User: The target is the basal-body rod modification protein FlgD from Maricaulaceae, possibly a single domain of it.

Target sequence: MEINPLGQALSGLTGSEAGLASGQLADTFDTFLTLLTQQLQNQDPLNPMDSQQFVSQLVEFSSVEQQISQNESLESLLALQAATANMGATDYIGKLATVSSDSAYLAEGFAQWQYGLPQEAASVRMNVVNAQGKTVARLDGETGAGPHMFTWDGKDEAGTVQPNGVYRLEITALDAKDNPIETPIRVTDRVTGVDLSGDEVRIEMGGLAIPIAQVIGVRQAPD

Starting binder: PKLEELMVELANAKDFTELGEWMKEATRKAFRMKRSGEITEKQLKRTLAILNEIYDRRAVEIMNQ

A model of the two together, with the target as the first chain:
Amino acid sequence: MEINPLGQALSGLTGSEAGLASGQLADTFDTFLTLLTQQLQNQDPLNPMDSQQFVSQLVEFSSVEQQISQNESLESLLALQAATANMGATDYIGKLATVSSDSAYLAEGFAQWQYGLPQEAASVRMNVVNAQGKTVARLDGETGAGPHMFTWDGKDEAGTVQPNGVYRLEITALDAKDNPIETPIRVTDRVTGVDLSGDEVRIEMGGLAIPIAQVIGVRQAPD
Amino acid sequence: PKLEELMVELANAKDFTELGEWMKEATRKAFRMKRSGEITEKQLKRTLAILNEIYDRRAVEIMNQ
Repeated sequence: MEINPLGQALSGLTGSEAGLASGQLADTFDTFLTLLTQQLQNQDPLNPMDSQQFVSQLVEFSSVEQQISQNESLESLLALQAATANMGATDYIGKLATVSSDSAYLAEGFAQWQYGLPQEAASVRMNVVNAQGKTVARLDGETGAGPHMFTWDGKDEAGTVQPNGVYRLEITALDAKDNPIETPIRVTDRVTGVDLSGDEVRIEMGGLAIPIAQVIGVRQAPD
Repeated sequence: PKLEELMVELANAKDFTELGEWMKEATRKAFRMKRSGEITEKQLKRTLAILNEIYDRRAVEIMNQ
């Protein structure tokens, strides 16, 4: 029977005090992250690891320590009631929407944007711009072809936490000949409301009010 | 849900909308863990890098479906 270091590290939590052995939790978390990092770095770059199998394997060991409470994650079931009238629009409430937008809302310590590269870029430069038009952060982005997620921790270049609110992402992606590459930007969030008061229906998501015409995807939110 | 469970959901996302949501939920969880003191700033940065790696790998898988 093989000995699994992650399983051994996580089993230590079940043999100690329930829950709040914070020092042990921190050590186990670092061990978990280290094992994930080593697996993601993979010693064989010619055979990329299946991310689904890798993460699932690690979670199976982690869940050995976790069979406790879960009696009450289920009240997240009763979203119901669209009023009448605007059934189509109110059906968005509680769902996930992906919108075409370069604006995201900074809350809970972060803001996120998805951006897409139709081809590999030689460079990607990103500016985070506040509602007054001031650039507060400048970063380099991922250059590989395909979709990418940028998570901003809400700190400017000096490390100062910026106020919650709406921020815009500016992306400049260039190919090897310095030609611009189009980089569509999208934001996904839960819809919390619908605003019918203006000339167009707007959905409210993550502190943003987005014209419904900019919605490009809607899904049932996970529980 | 635990961060590990959110990582599995991220790795199993069926399309880019679901991928975006699970990434957002996992990121929110990581920041809440930092705010509660369960993890340090350094651990948060490592976690975000791992989440980005999972996201990027799954995104490629979805593109190739």

Expert: All structures and binding effects here are predictions from modelled interfaces, not measurements.

User: The first trial is K2S+Y55Q, in the binder's opening loop and helix 3. The start has no reliable placement, so the old contacts are unknown. Does predicted affinity go up or down?

Expert: Down. The variant finds no dependable placement either, so contacts cannot explain the drop. The start remains the running best.

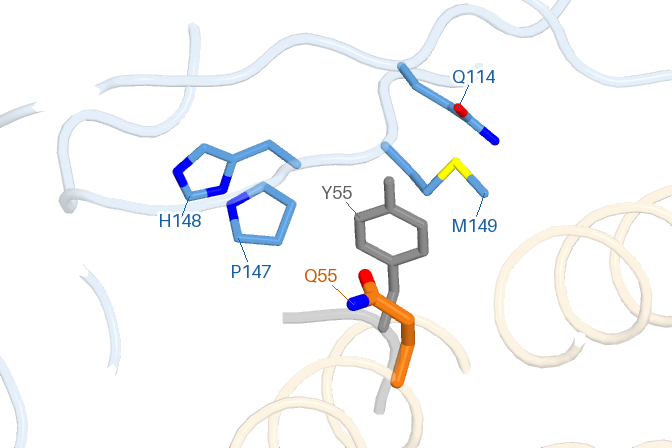
Y55Q near target Gln114, Pro147, His148 and Met149, with the old side chain gray, the new one orange and target residues blue. In every panel, a dashed line is a polar contact in that particular model; the text follows the consensus of the predictions, so the two can differ.

User: Does N52M+E53R, at two helix 3 positions with unknown contacts, bring stronger predicted binding?

Expert: No, it weakens. The pair removes a polar amide and reverses a charge, but with docking still uncertain, neither edit can be singled out.

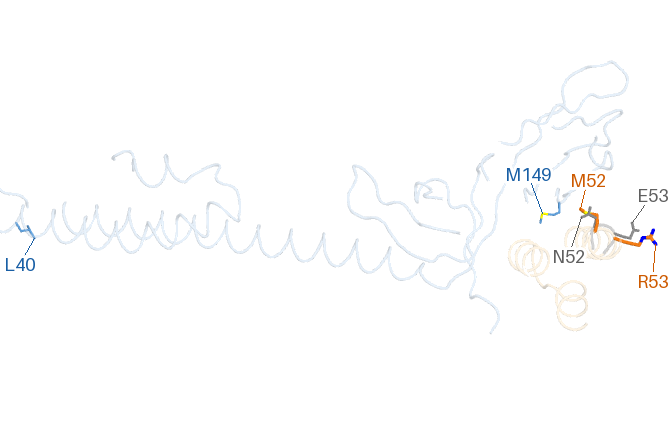
N52M+E53R with target Leu40 and Met149.

User: Is modelled binding worse or better with R28Y+N52I, in helices 2 and 3, again without known partners?

Expert: Worse, most likely. Both side chains become more hydrophobic, yet no trustworthy interface emerges to show why that hurts.

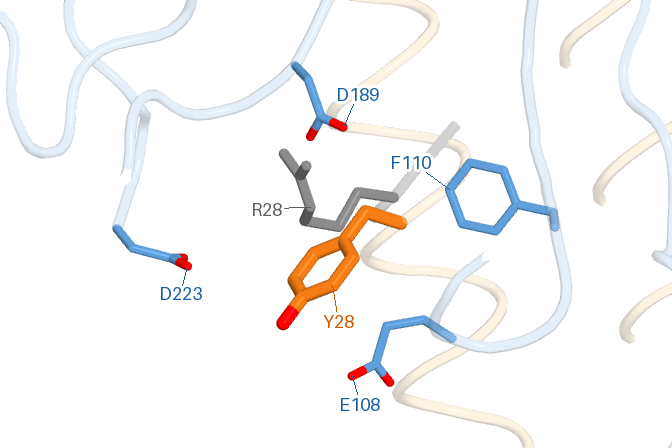
R28Y with target Glu108, Phe110, Asp189 and Asp223.

User: F16I+E18K changes two helix 2 residues with no established contacts. Which way does it push predicted affinity?

Expert: Neither direction, it seems. The model does place this variant, with binder Ile16 against target Pro147 and binder Lys18 grazing target Gln220, but that brings no clear gain, so the start stays.

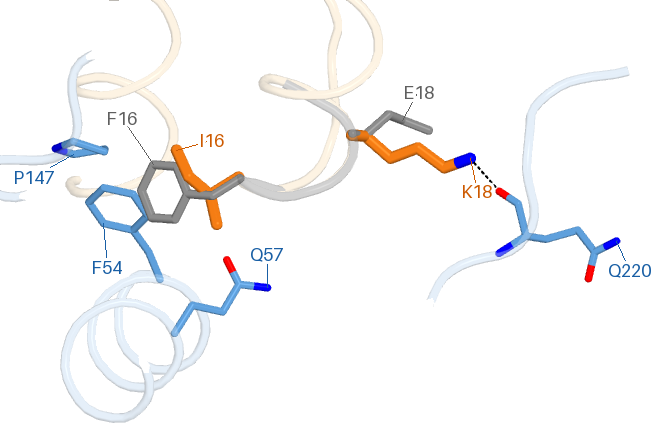
F16I+E18K with target Phe54, Gln57, Pro147 and Gln220, the old binder laid onto the new pose.

User: Does E53Q alone, where the glutamate has no known partner, strengthen predicted binding?

Expert: No, it roughly matches the running best. Removing the charge while keeping the shape leaves the placement unresolved.

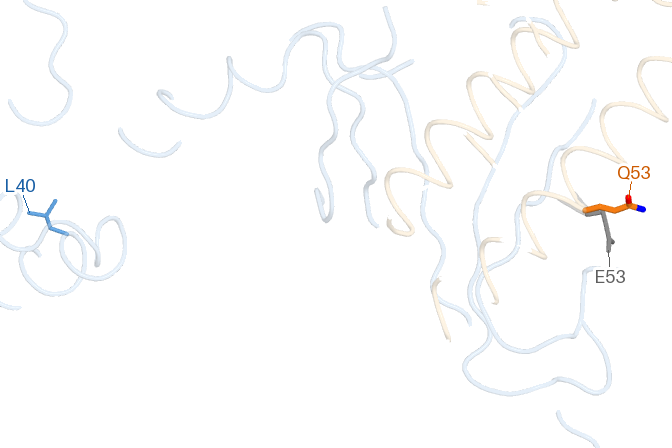
E53Q with target Leu40.

User: Does modelled binding get worse or better with M23Y+E53V, in helices 2 and 3, where the old contacts are also undefined?

Expert: Worse, most likely. Valine suits a helix less well than glutamate, and tyrosine is bulkier than methionine, but without a credible complex either explanation is a guess.

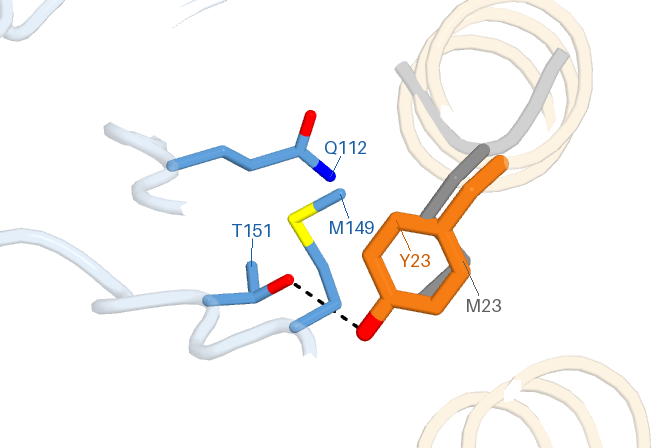
M23Y with target Gln112, Met149 and Thr151.

User: E21Q+F31Y alters two helix 2 residues with no assigned partners. Does predicted affinity rise or fall?

Expert: It rises sharply, making this the running best. The binder now has a defined position, with its Gln21 against target Leu96 and Asp189, and its Tyr31 against target Gly109 and Phe110. Losing a negative charge near Asp189 may relieve repulsion, while tyrosine keeps an aromatic ring and adds a hydroxyl. The credit belongs to the pair.

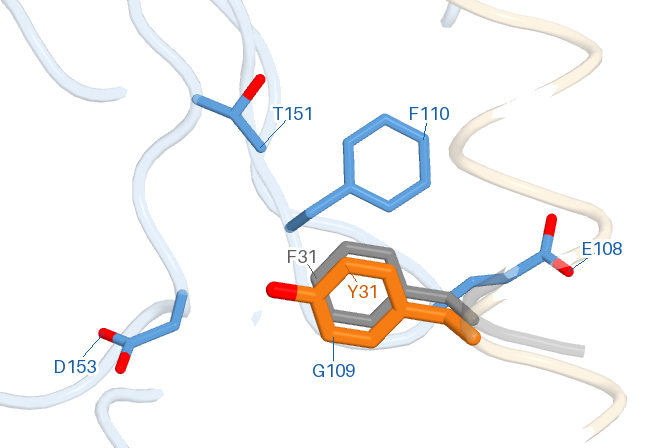
F31Y with target Glu108, Gly109, Phe110, Thr151 and Asp153.

User: Binder Lys24, in helix 2, touches target Phe110, forms a salt bridge with Asp189 and hydrogen-bonds to the Thr188 backbone. Does K24Y bring stronger predicted binding than the running best?

Expert: Yes, much stronger, and it is carried forward. Tyr24 lies against target Leu96, Phe110, Thr188 and Asp189, and hydrogen-bonds to Asp189. The ring probably covers this partly hydrophobic patch better while retaining a polar link. Elsewhere, binder Phe16 gains a backbone hydrogen bond to target Gln114, and binder Asp15 loses its salt bridge to target Arg219.

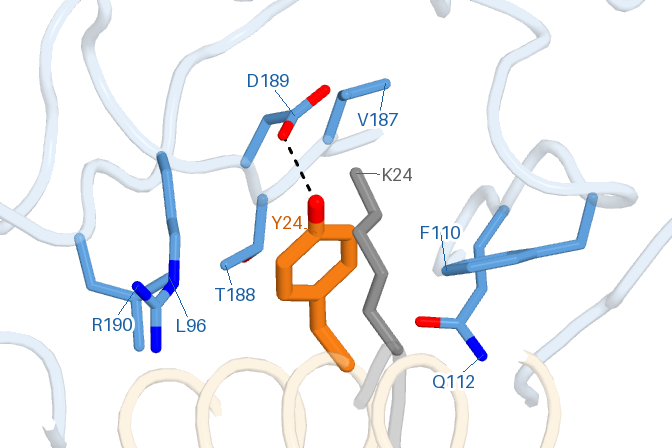
K24Y with target Leu96, Phe110, Gln112, Thr188, Asp189 and Arg190.

User: In helix 2, binder Gln21 now hydrogen-bonds to target Thr98 and Arg219. Binder Arg28 pairs with target Glu108 and touches Phe110 and the like-charged Arg190. Is modelled binding worse or better with Q21H+R28Q?

Expert: Far worse, most likely. His21 keeps both hydrogen bonds, and Gln28 makes one to target Arg190, but its position no longer bridges to Glu108. The binder shifts, and its Phe16 loses the bond to target Gln114. The missing salt bridge is a plausible cause, though the rigid histidine may contribute.

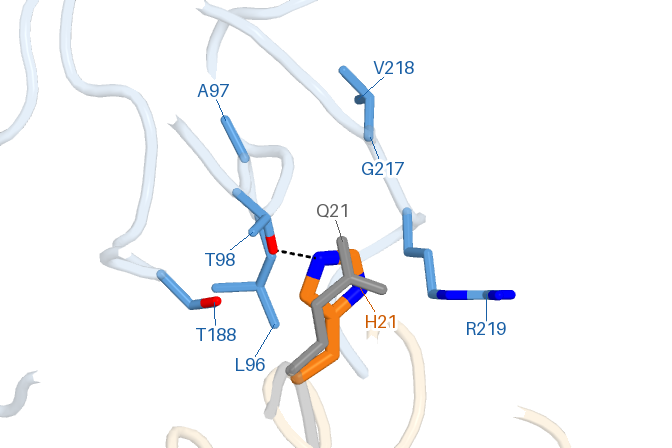
Q21H with target Leu96, Thr98, Thr188, Val218 and Arg219.

User: Also in helix 2, binder Trp22 rests on target Arg219 and Pro222, and binder Met23 on target Met149. Does W22M+M23K push predicted affinity up or down?

Expert: Down. Met22 retains Arg219 but loses Pro222, while Lys23 keeps Met149 and adds a hydrogen bond to target Thr151. Binder Gln21 also loses its bond to Arg219. The broad tryptophan ring may be hard to replace, or a charge may sit poorly beside Met149.

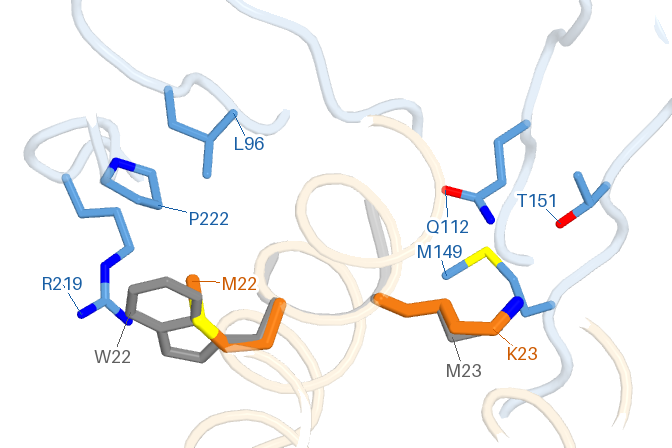
W22M+M23K with target Leu96, Gln112, Met149, Thr151, Arg219 and Pro222.

User: Binder Asn52, in helix 3, has no lasting contact with the target. Does N52Q strengthen predicted binding?

Expert: No, it stays about level, and the edit is not kept. The longer amide just brushes target Met149, and binder Met63 reaches target Pro147, apparently too little to matter.

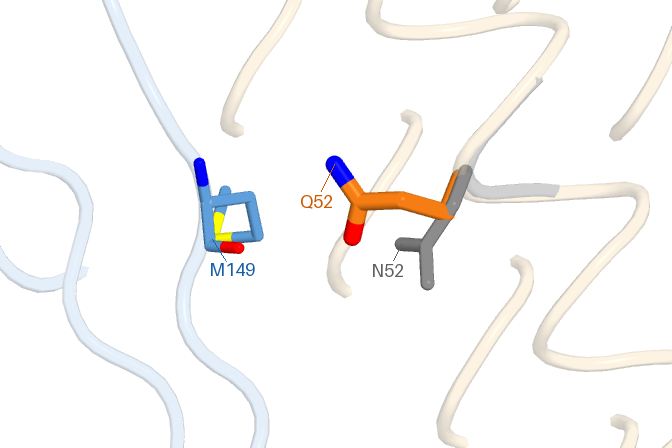
N52Q with target Met149.

User: Binder Tyr55, in helix 3, hydrogen-bonds to target Gln114 and covers Pro147, His148 and Met149. Binder Arg28 still pairs with target Glu108. Is modelled binding worse or better with R28L+Y55R?

Expert: Far worse, most likely. Leu28 touches Glu108 and Phe110 of the target but cannot form a salt bridge. Arg55 bonds to the Pro147 backbone instead of Gln114, and binder Ala59 loses Pro147. Both the charge pair and the aromatic cover probably matter, in unknown shares.

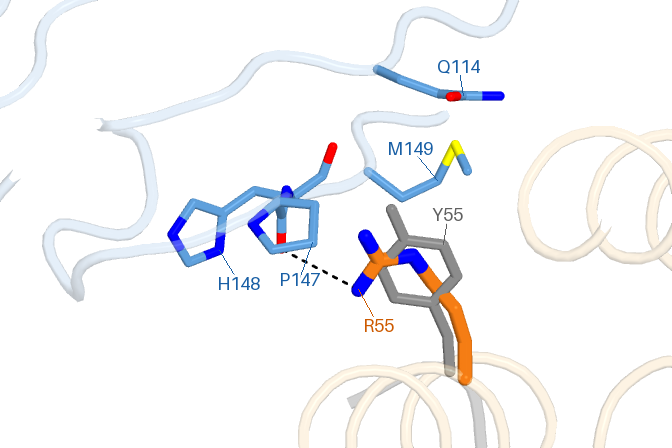
Y55R with target Gln114, Pro147, His148 and Met149.

User: Binder Arg46 and Arg57, in helix 3, make no persistent target contacts. Which way does R46E+R57K move predicted affinity?

Expert: Up, and it becomes the running best. Neither new residue holds on to the target. Binder Met63 reaches target Pro147, but it also does so with N52Q without benefit, so contacts do not explain the gain. Lower positive charge or an effect on the helix itself might.

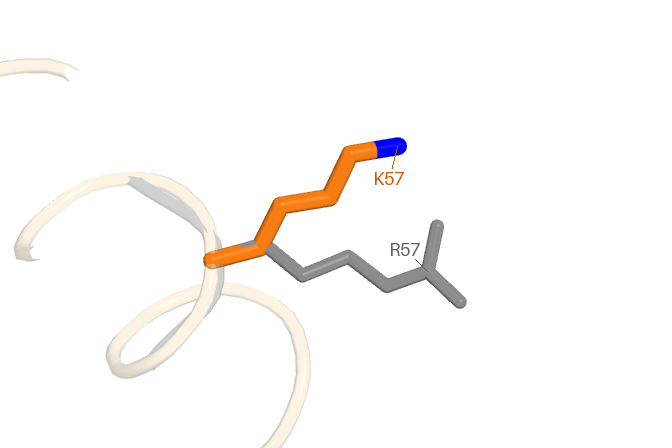
R57K, with no target residue close enough to be drawn.

User: Binder Thr27, in helix 2, touches target Phe110 and hydrogen-bonds to Gln112. Binder Glu41, in helix 3, only skims target Lys155. Does T27N+E41W give stronger predicted binding?

Expert: No, it weakens. Asn27 keeps those contacts and adds a hydrogen bond to target Thr151, while Trp41 finds no stable partner. Binder Gln21 also packs less against target Arg219. Threonine may simply fit better, or an exposed tryptophan may be costly.

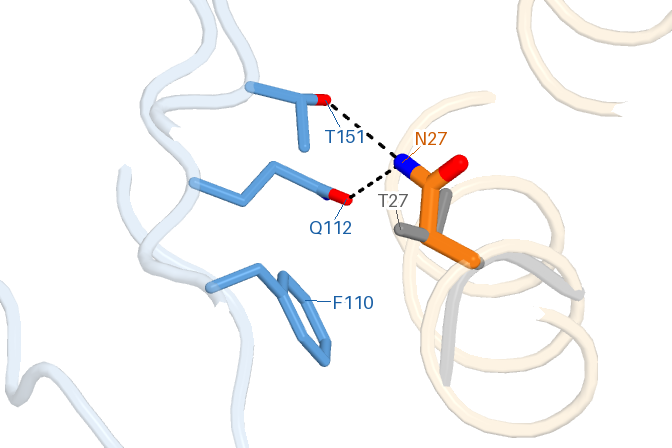
T27N with target Phe110, Gln112 and Thr151.

User: Binder Glu18, in helix 2, forms a salt bridge with target Arg219, and binder Thr27 still bonds to target Gln112. Is modelled binding worse or better with E18R+T27F?

Expert: Worse, most likely. Arg18 puts a positive charge beside Arg219. Phe27 touches target Phe110, Gln112 and Thr151, but cannot make threonine's hydrogen bond. Repulsion and the lost polar links could each contribute.

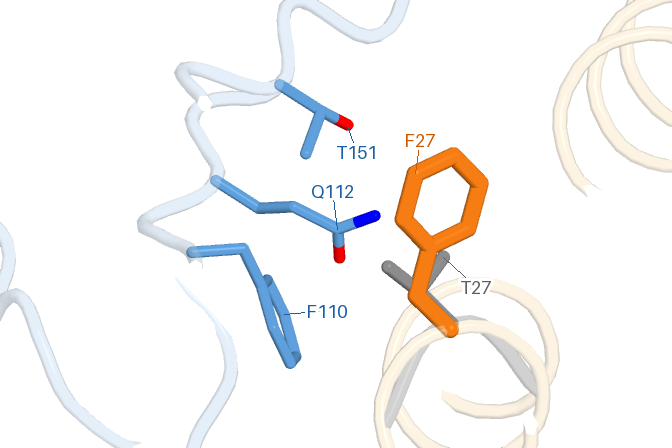
T27F with target Phe110, Gln112 and Thr151.

User: Binder Arg35, in helix 2, forms a salt bridge with target Glu108. Does R35Y raise or lower predicted affinity?

Expert: Neither, it seems, so the running best stands. Tyr35 settles against target Gly109, and binder Met63 leaves target Pro147. This bridge may be dispensable because binder Arg28 and Arg32 also pair with Glu108.

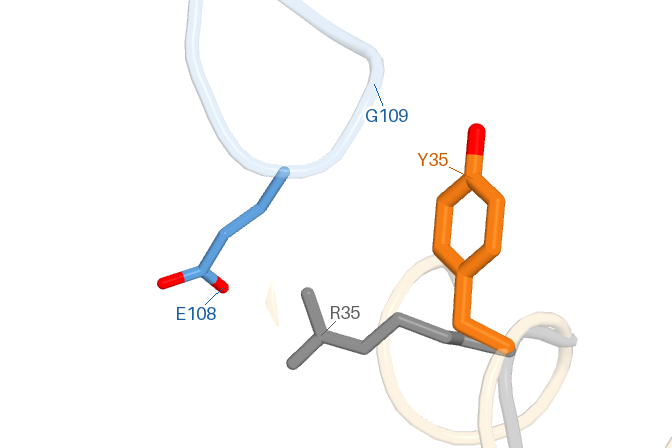
R35Y with target Glu108 and Gly109.

User: Which design is best overall, and what does this target want from a binder?

Expert: The best carries E21Q+K24Y+F31Y+R46E+R57K. It has a confidently modelled interface and is predicted to bind far better than the start.

Final binder: PKLEELMVELANAKDFTELGQWMYEATRKAYRMKRSGEITEKQLKETLAILNEIYDKRAVEIMNQ

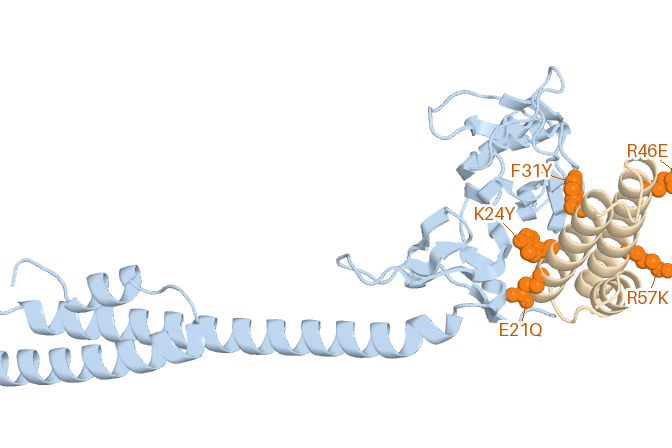
The whole final complex, with the target pale blue, the binder pale orange and side chains that differ from the start as orange spheres.

The predictions favor a binder that lays helix 2 across the target's strands. The clearest single preference is tyrosine at binder position 24, covering target Leu96 and Phe110 while hydrogen-bonding to Asp189. Binder Gln21 and Tyr31 are favored together, one offering a neutral amide to target Thr98 and Arg219, the other a ring to Gly109 and Phe110.

Evidence for the surrounding positions comes from paired edits and is less certain. It favors an acid at binder position 18 and tryptophan at 22 against target Arg219, methionine at 23 beside target Met149, threonine at 27 for target Gln112, and arginine at 28 for target Glu108. On helix 3, it favors tyrosine at 55 over target Pro147 to Met149 and, away from the interface, the pair Glu46 and Lys57. Binder positions 35 and 52 tolerate tyrosine and glutamine respectively.

The predictions argue against placing positive charge beside target Arg219, removing the charge at binder position 28, or giving up the rings at 22 and 55. An extra hydrogen bond is not enough reason to keep a variant, since both that gain one to target Thr151 are predicted to bind more weakly.